# Designing a minibinder for a roadblock/LC7 domain

The target is a roadblock/LC7 domain-containing protein from Actinocorallia.

Target sequence: MMHNALTAEMLGLRRRVVGVTGSLVATIDGLLVASDTEEHVEADHLAAVAAAGLSIARRTVEVTDRGALLQTMIQGRKGCTAVYAVGDMALMVVLGDEGLDIGSLHGHSRPALERIGSILDEGE

Starting binder: PTLSEKLKQFLEGLRPLNEELKARAREEIGGGAGERVADTSQDFYNVAKPLVLYMIRQAEKAEAARQ

This is the structural model for those sequences.
Amino acid sequence: MMHNALTAEMLGLRRRVVGVTGSLVATIDGLLVASDTEEHVEADHLAAVAAAGLSIARRTVEVTDRGALLQTMIQGRKGCTAVYAVGDMALMVVLGDEGLDIGSLHGHSRPALERIGSILDEGE
Amino acid sequence: PTLSEKLKQFLEGLRPLNEELKARAREEIGGGAGERVADTSQDFYNVAKPLVLYMIRQAEKAEAARQ
């Protein structure tokens, strides 16, 4: 049902975007809803850390008058972590390796975020 | 209290503390600076809440495994 539909979206994203190694969906309180992550990734912990980071990112765009937050990008030496706002109450984390094309990621993520938002609304 | 109970008490205490600090920042500092300090208090609360909730979940998991 909702978990299966979310997992299908996350698997689709990983298949369509070269360099995506995993993803998860969580609430803004850091409660994990669904994940498609490599075994070494503690998804519940990442969800909490991502929620904290998202709240800071929202403040950042607010104090700079840049409008509502779309996403934040965190680049590490071995790849990146993208955190996308999903409406006001949820988020999606996407993990990429060194080969990830950021433009391709955003291009595929936007339609997926719309579908994920719809799935979460129906699962009320 | 168990660790999860202590962490819950901590989180429950953070909420009214945040409201008090925001109110005091607005009253005692005032103006734009007062609002920025109040916003920063809210930012700390918003960062802390998901992290403490995670700690509670881990503590509860470990406590359940011991029983």
């Amino acid at each position: 049902m909702m978990h299966n539909a979310l997992t299908a979206e996350m698997l689709g994203l990983r298949r369509r975007v070269v360099g995506v190694t995993g993803s998860l969906v969580a609430t803004i309180d850091g409660l994990l809803v669904a994940s498609d992550t490599e075994e070494h990734v503690e998804a519940d912990h990442l969800a909490a850390v991502a929620a904290a980071g998202l709240s800071i990112a929202r403040r950042t765009v607010e104090v700079t008058d840049r409008g509502a937050l779309l996403q934040t990008m965190i680049q590490g030496r071995k790849g990146c972590t993208a955190v996308y706002a999903v409406g006001d109450m949820a988020l999606m984390v996407v993990l990429g390796d060194e080969g990830l094309d950021i433009g391709s990621l955003h291009g595929h993520s936007r339609p997926a975020l719309e579908r994920i938002g719809s799935i979460l609304d129906e699962g009320e | 209290p168990t660790l999860s109970e202590k962490l819950k008490q901590f989180l429950e205490g953070l909420r009214p503390l945040n409201e008090e600090l925001k109110a005091r920042a607005r009253e005692e500092i005032g103006g734009g600076a007062g609002e920025r300090v109040a916003d920063t208090s809210q930012d700390f609360y918003n960062v802390a809440k998901p992290l403490v909730l995670y700690m509670i979940r881990q503590a509860e998991k470990a406590e359940a495994a011991r029983q």

All structures and binding effects described here are predicted by computation; none was measured in a laboratory.

## The binder's second helix, from P50 to R57

What does Y54F do in round 1? The modelled interaction is essentially unchanged, and the starting design remains the incumbent. Phenylalanine lies against target D44, H45 and A48 just as tyrosine does, although binder L53 loses touch with target D29. The tyrosine hydroxyl appears to add little.

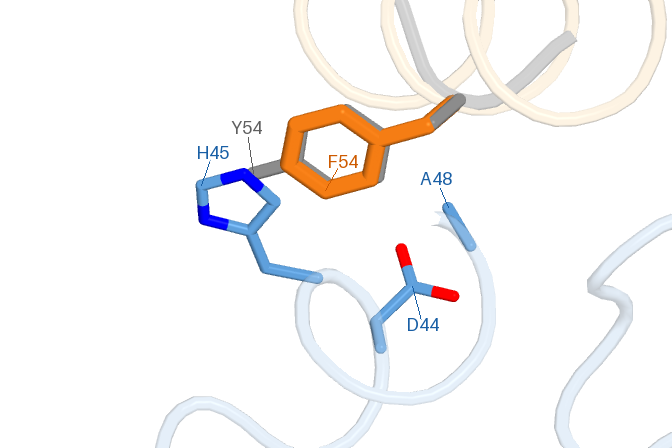
Y54F beside target D44, H45 and A48, with the old side chain in gray, the new one in orange and the target's residues in blue. Only one of the repeated predictions is pictured each time, with dashes for its possible hydrogen bonds; the description keeps to bonds found in a majority of the models.

How does L51G fare in round 2? It ranks far worse. Leucine rests on target V49 and A52, whereas the glycine variant cannot be placed reliably on the target. Glycine removes a hydrophobic side chain from a nonpolar patch and also tends to loosen helices, so either effect could be responsible.

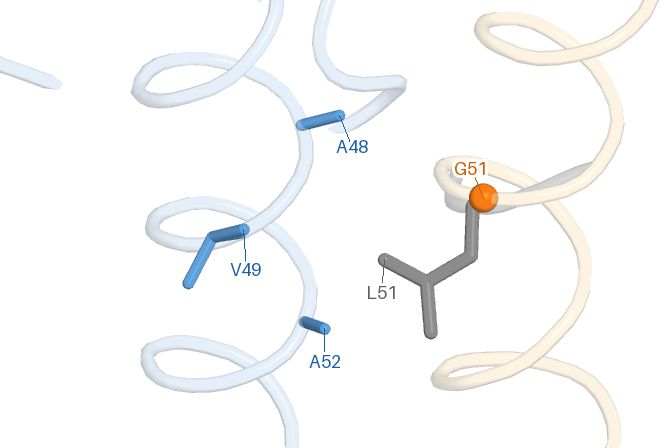
L51G with target A48, V49 and A52.

Round 3 tries R57Y: how does the calculation respond? It disfavors the mutation. Arginine forms a salt bridge with target D44 and a hydrogen bond to the backbone of target G30. With tyrosine, the binder's position becomes uncertain, plausibly because a neutral, rigid ring cannot reproduce that pairing.

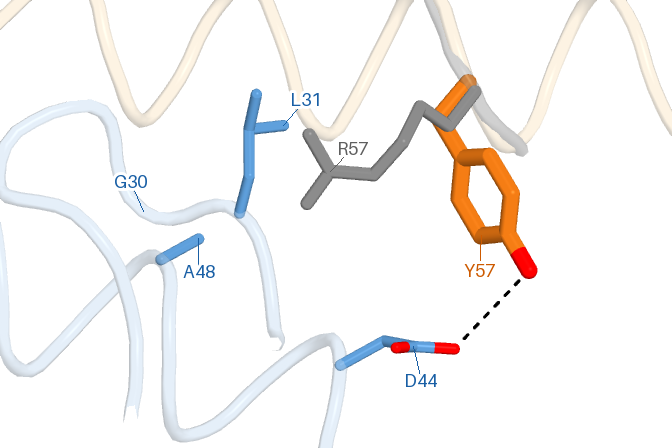
R57Y with target G30, L31, D44 and A48.

What follows from Y54S in round 4? The modelled interaction gets much weaker. The ring that covered target D44, H45 and A48 is gone, and no dependable arrangement of the complex emerges. Serine keeps a hydroxyl without the ring, while phenylalanine did the reverse and was tolerated, so the broad aromatic surface seems to be what counts.

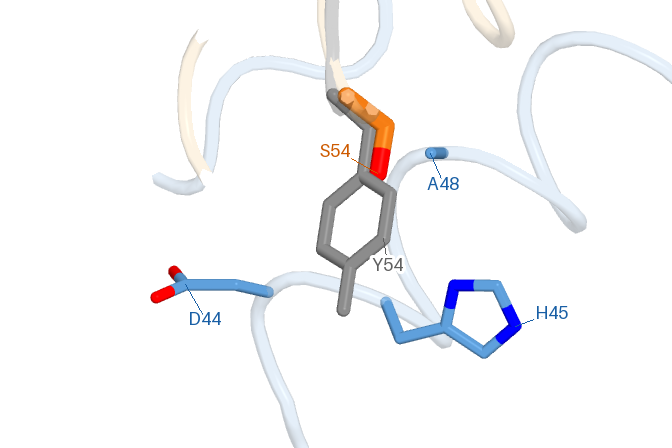
Y54S with target D44, H45 and A48.

Where does P50D leave the design in round 5? It is far inferior by the score. Proline nestles against target D29, A51 and A52, but the aspartate variant finds no convincing fit. A carboxylate here would probably be partly buried against the alanines and repelled by D29. Although proline is unusual within a helix, its compact, uncharged ring appears to suit this spot.

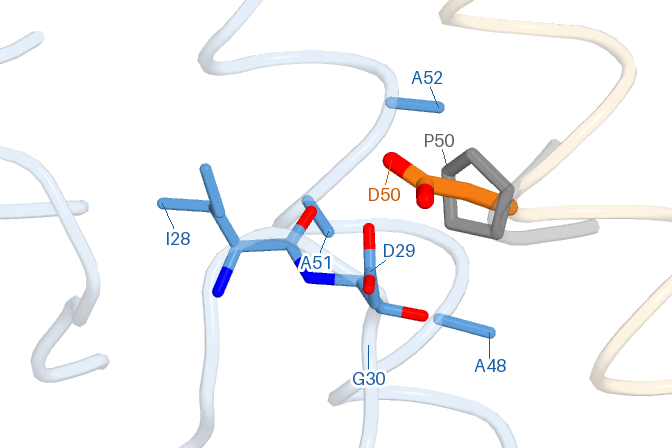
P50D, overlaid on the earlier design's position, with target I28, D29, G30, A48, A51 and A52.

## Binder positions 47 and 37

What is the effect of V47A in round 6? It ranks about level with the incumbent and is not kept. Alanine still reaches target I56, as valine does, while binder D39 stops resting against target R59. In this setting, the smaller side chain seems sufficient.

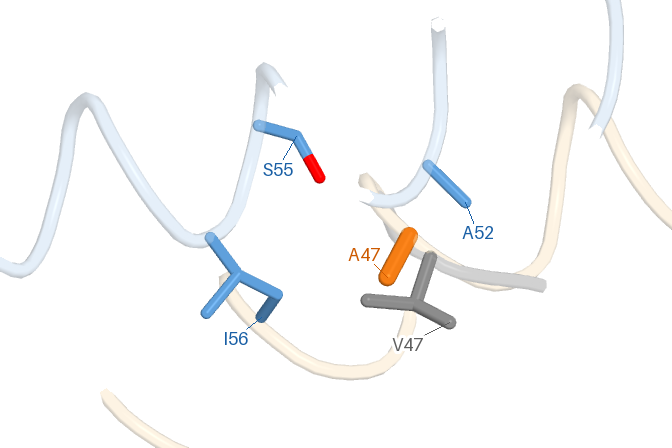
V47A with target A52, S55 and I56.

And V47Y, in round 7? This variant ranks worse. Tyrosine retains the contact with target I56 and extends to target S55, but binder K49 loses its salt bridge to target D29. The bulky ring may nudge the helix out of place, so touching more of the target need not help.

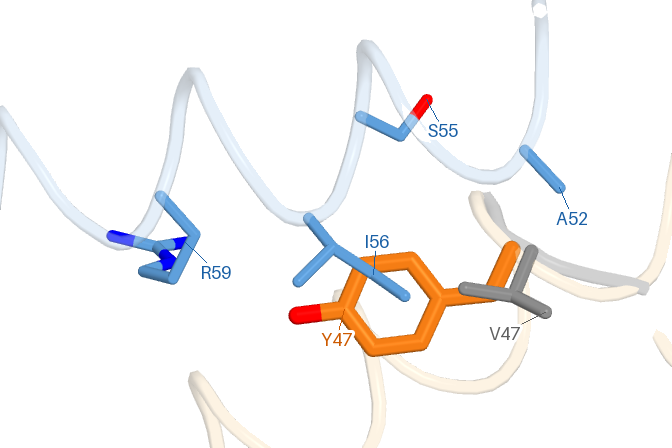
V47Y with target A52, S55, I56 and R59.

How does round 8 turn out with V37A? The calculation favors it, and it becomes the incumbent. Neither valine nor alanine makes lasting contact with the target from this part of the second helix, so the contacts do not explain the gain. One possibility is that alanine, a better helix former than the β-branched valine, steadies the helix that carries the interface.

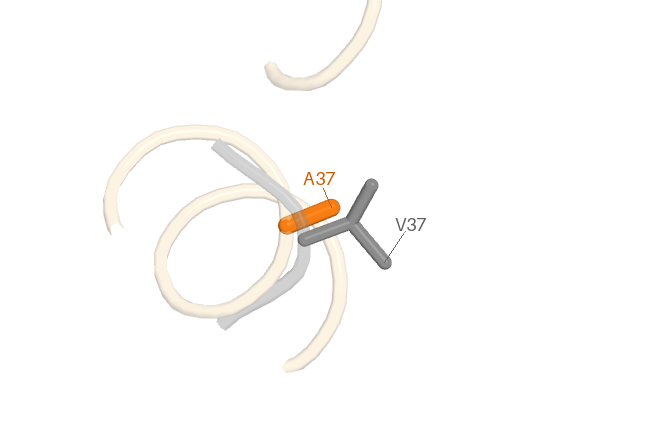
V37A, with no target residue near enough to be drawn.

What happens when round 9 adds V47A to the new incumbent? The result is far inferior by the score. Position 47 still touches target I56, but binder K49 loses its salt bridge to target D29, and binder L51 parts from target A48 and V49. Valine may help seat the neighboring turn of helix. Why that should matter more alongside V37A is unclear, but a mutation tolerated in one background can evidently be costly in another.

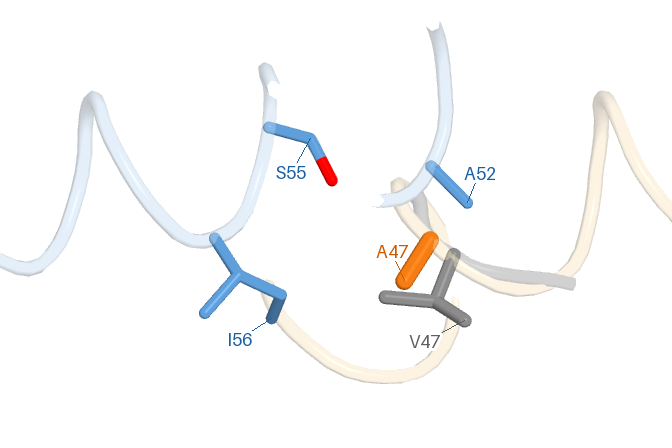
V47A in the V37A background, with target A52, S55 and I56.

## Polar side chains along the second helix

What does N46E bring in round 10? The modelled interaction stays much the same, and the incumbent stands. Both asparagine and glutamate only graze target S55. At this edge of the interface, the new charge apparently has little to attract or repel.

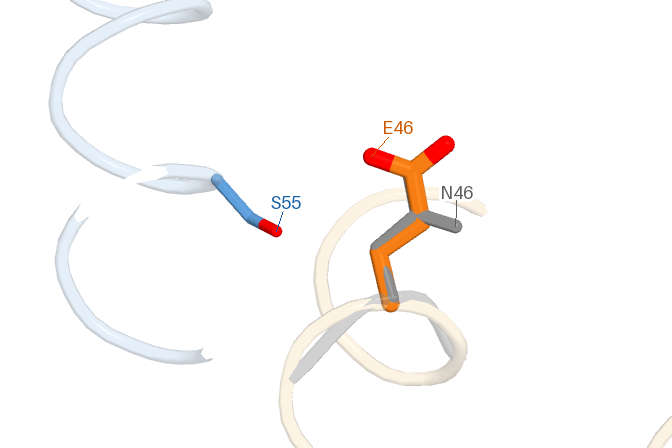
N46E with target S55.

How does Y54F behave in round 11, now combined with V37A? It again ranks about the same and is not carried forward. The ring stays on target D44, H45 and A48, though binder L51 slips from target A48 and binder L53 from target D29. The hydroxyl looks dispensable in both backgrounds.

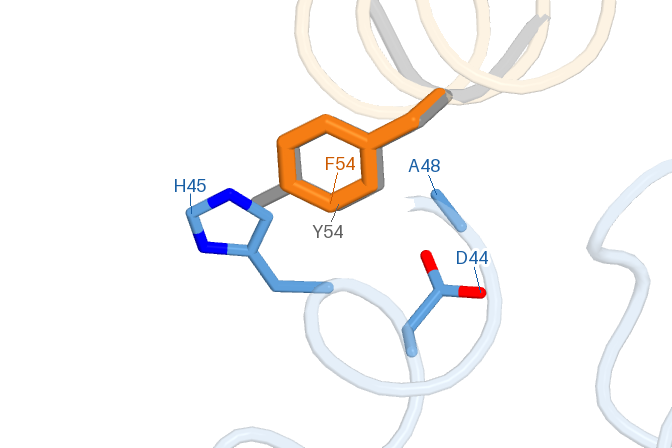
Y54F in the V37A background, with target D44, H45 and A48.

What does the calculation make of D39Q in round 12? The mutation is disfavored. Aspartate lies against target R59 and engages it through a salt bridge and a hydrogen bond involving the backbone. Glutamine stays alongside R59 but forms neither, which suggests that proximity cannot replace the negative charge. The contacts of binder L51 with target A48 and binder L53 with target D29 also lapse.

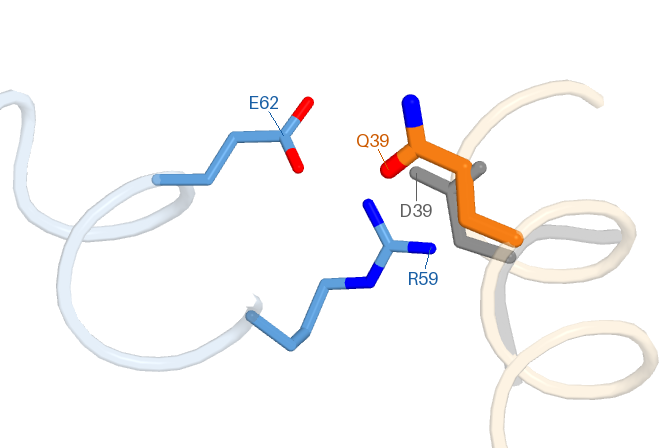
D39Q with target R59 and E62.

Where does Q58K rank in round 13? It ranks better, making V37A/Q58K the incumbent. Glutamine just brushes target D44, and lysine lightly reaches both target E42 and D44. No salt bridge appears, so the likely benefit is a looser attraction between a positive side chain and an acidic patch. The gain comes even though binder L51 loses contact with target A48.

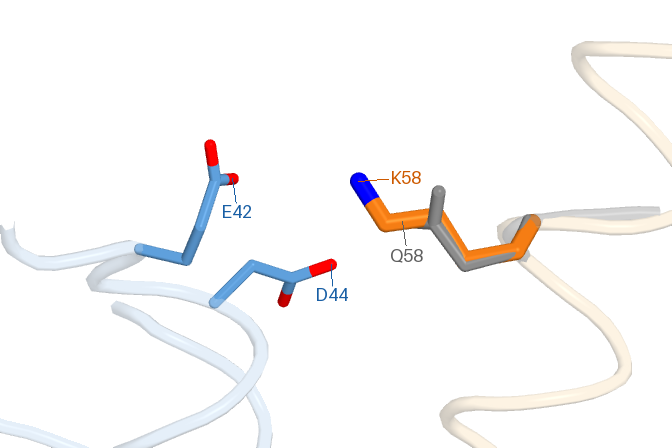
Q58K with target E42 and D44.

## Binder positions 57, 51 and 39

What comes of R57E in round 14? The modelled interaction gets far weaker. The salt bridge to target D44 and the hydrogen bond to the backbone of target G30 both disappear, and glutamate brings its own negative charge close to D44. Binder L51 regains target A48, without rescuing the design. Together with R57Y, this suggests that losing the arginine is costly and reversing its charge more so.

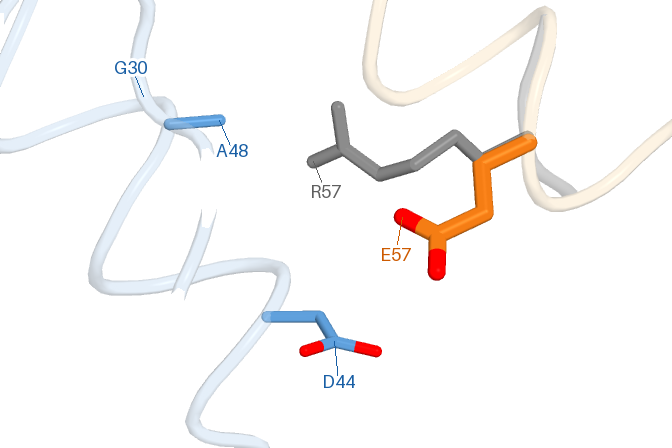
R57E with target G30, D44 and A48.

How does L51I compare in round 15? It is strongly disfavored by the calculation. Leucine spans target V49 and A52, while isoleucine keeps only A52. The two residues are isomers, but isoleucine branches nearer the backbone, which probably shortens its reach in the useful direction. Read alongside L51G, the result points to a need for the proper shape as well as hydrophobic bulk.

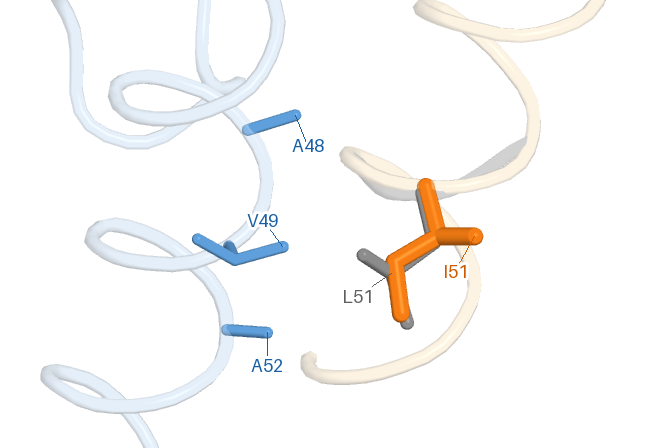
L51I with target A48, V49 and A52.

What does D39Q do to V37A/Q58K in round 16? It ranks far worse, a larger penalty than before. Glutamine again lies against target R59 without the salt bridge or the hydrogen bond. It does remove the close approach of like charges between binder D39 and target E62, but the attraction to R59 seems to outweigh that repulsion.

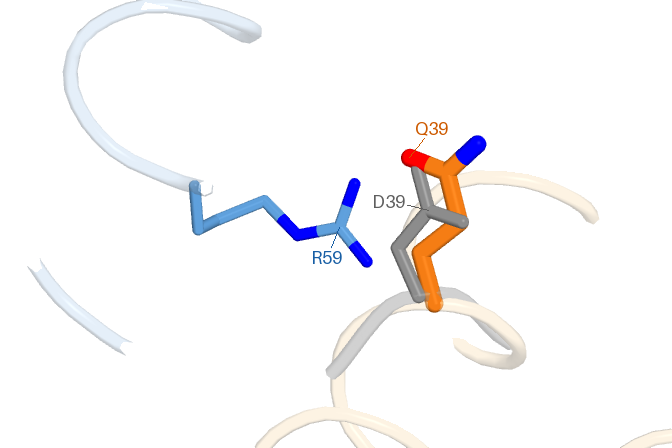
D39Q in the V37A/Q58K background, with target R59.

## The interface as a whole

The best design is V37A/Q58K. It ranks far better than the starting binder, and its interface is predicted with confidence.

Final binder: PTLSEKLKQFLEGLRPLNEELKARAREEIGGGAGERAADTSQDFYNVAKPLVLYMIRKAEKAEAARQ

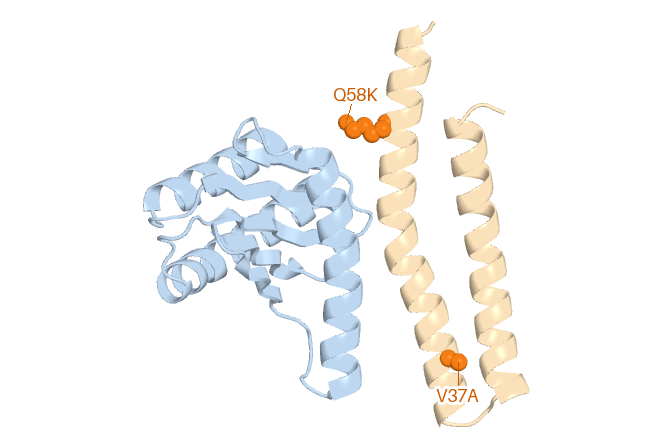
The final complex, with the target in pale blue, the binder in pale orange and the side chains changed by V37A/Q58K as orange spheres.

The predictions favor a helix with a closely fitted, largely nonpolar center. Binder V47 meets target I56, P50 sits against target D29, A51 and A52, and L51 covers target V49 and A52. Position 54 needs an aromatic ring over target D44, H45 and A48, with tyrosine and phenylalanine serving about equally.

Around that center, the calculation prefers complementary charges: an acid at binder position 39 for target R59, and arginine at 57 for target D44 and the G30 backbone. Binder D43 also pairs with target R59, and binder K49 and L53 meet target D29, though none of these was mutated. Lysine at 58, near target E42 and D44, and alanine at 37, away from the target, are both favored, while position 46 tolerates glutamate.

The changes to avoid, by these predictions, are acids at 50 or 57, tyrosine at 47 or 57, neutral glutamine at 39, serine at 54, and glycine or even isoleucine at 51. Alanine at 47 is also best avoided once position 37 is alanine.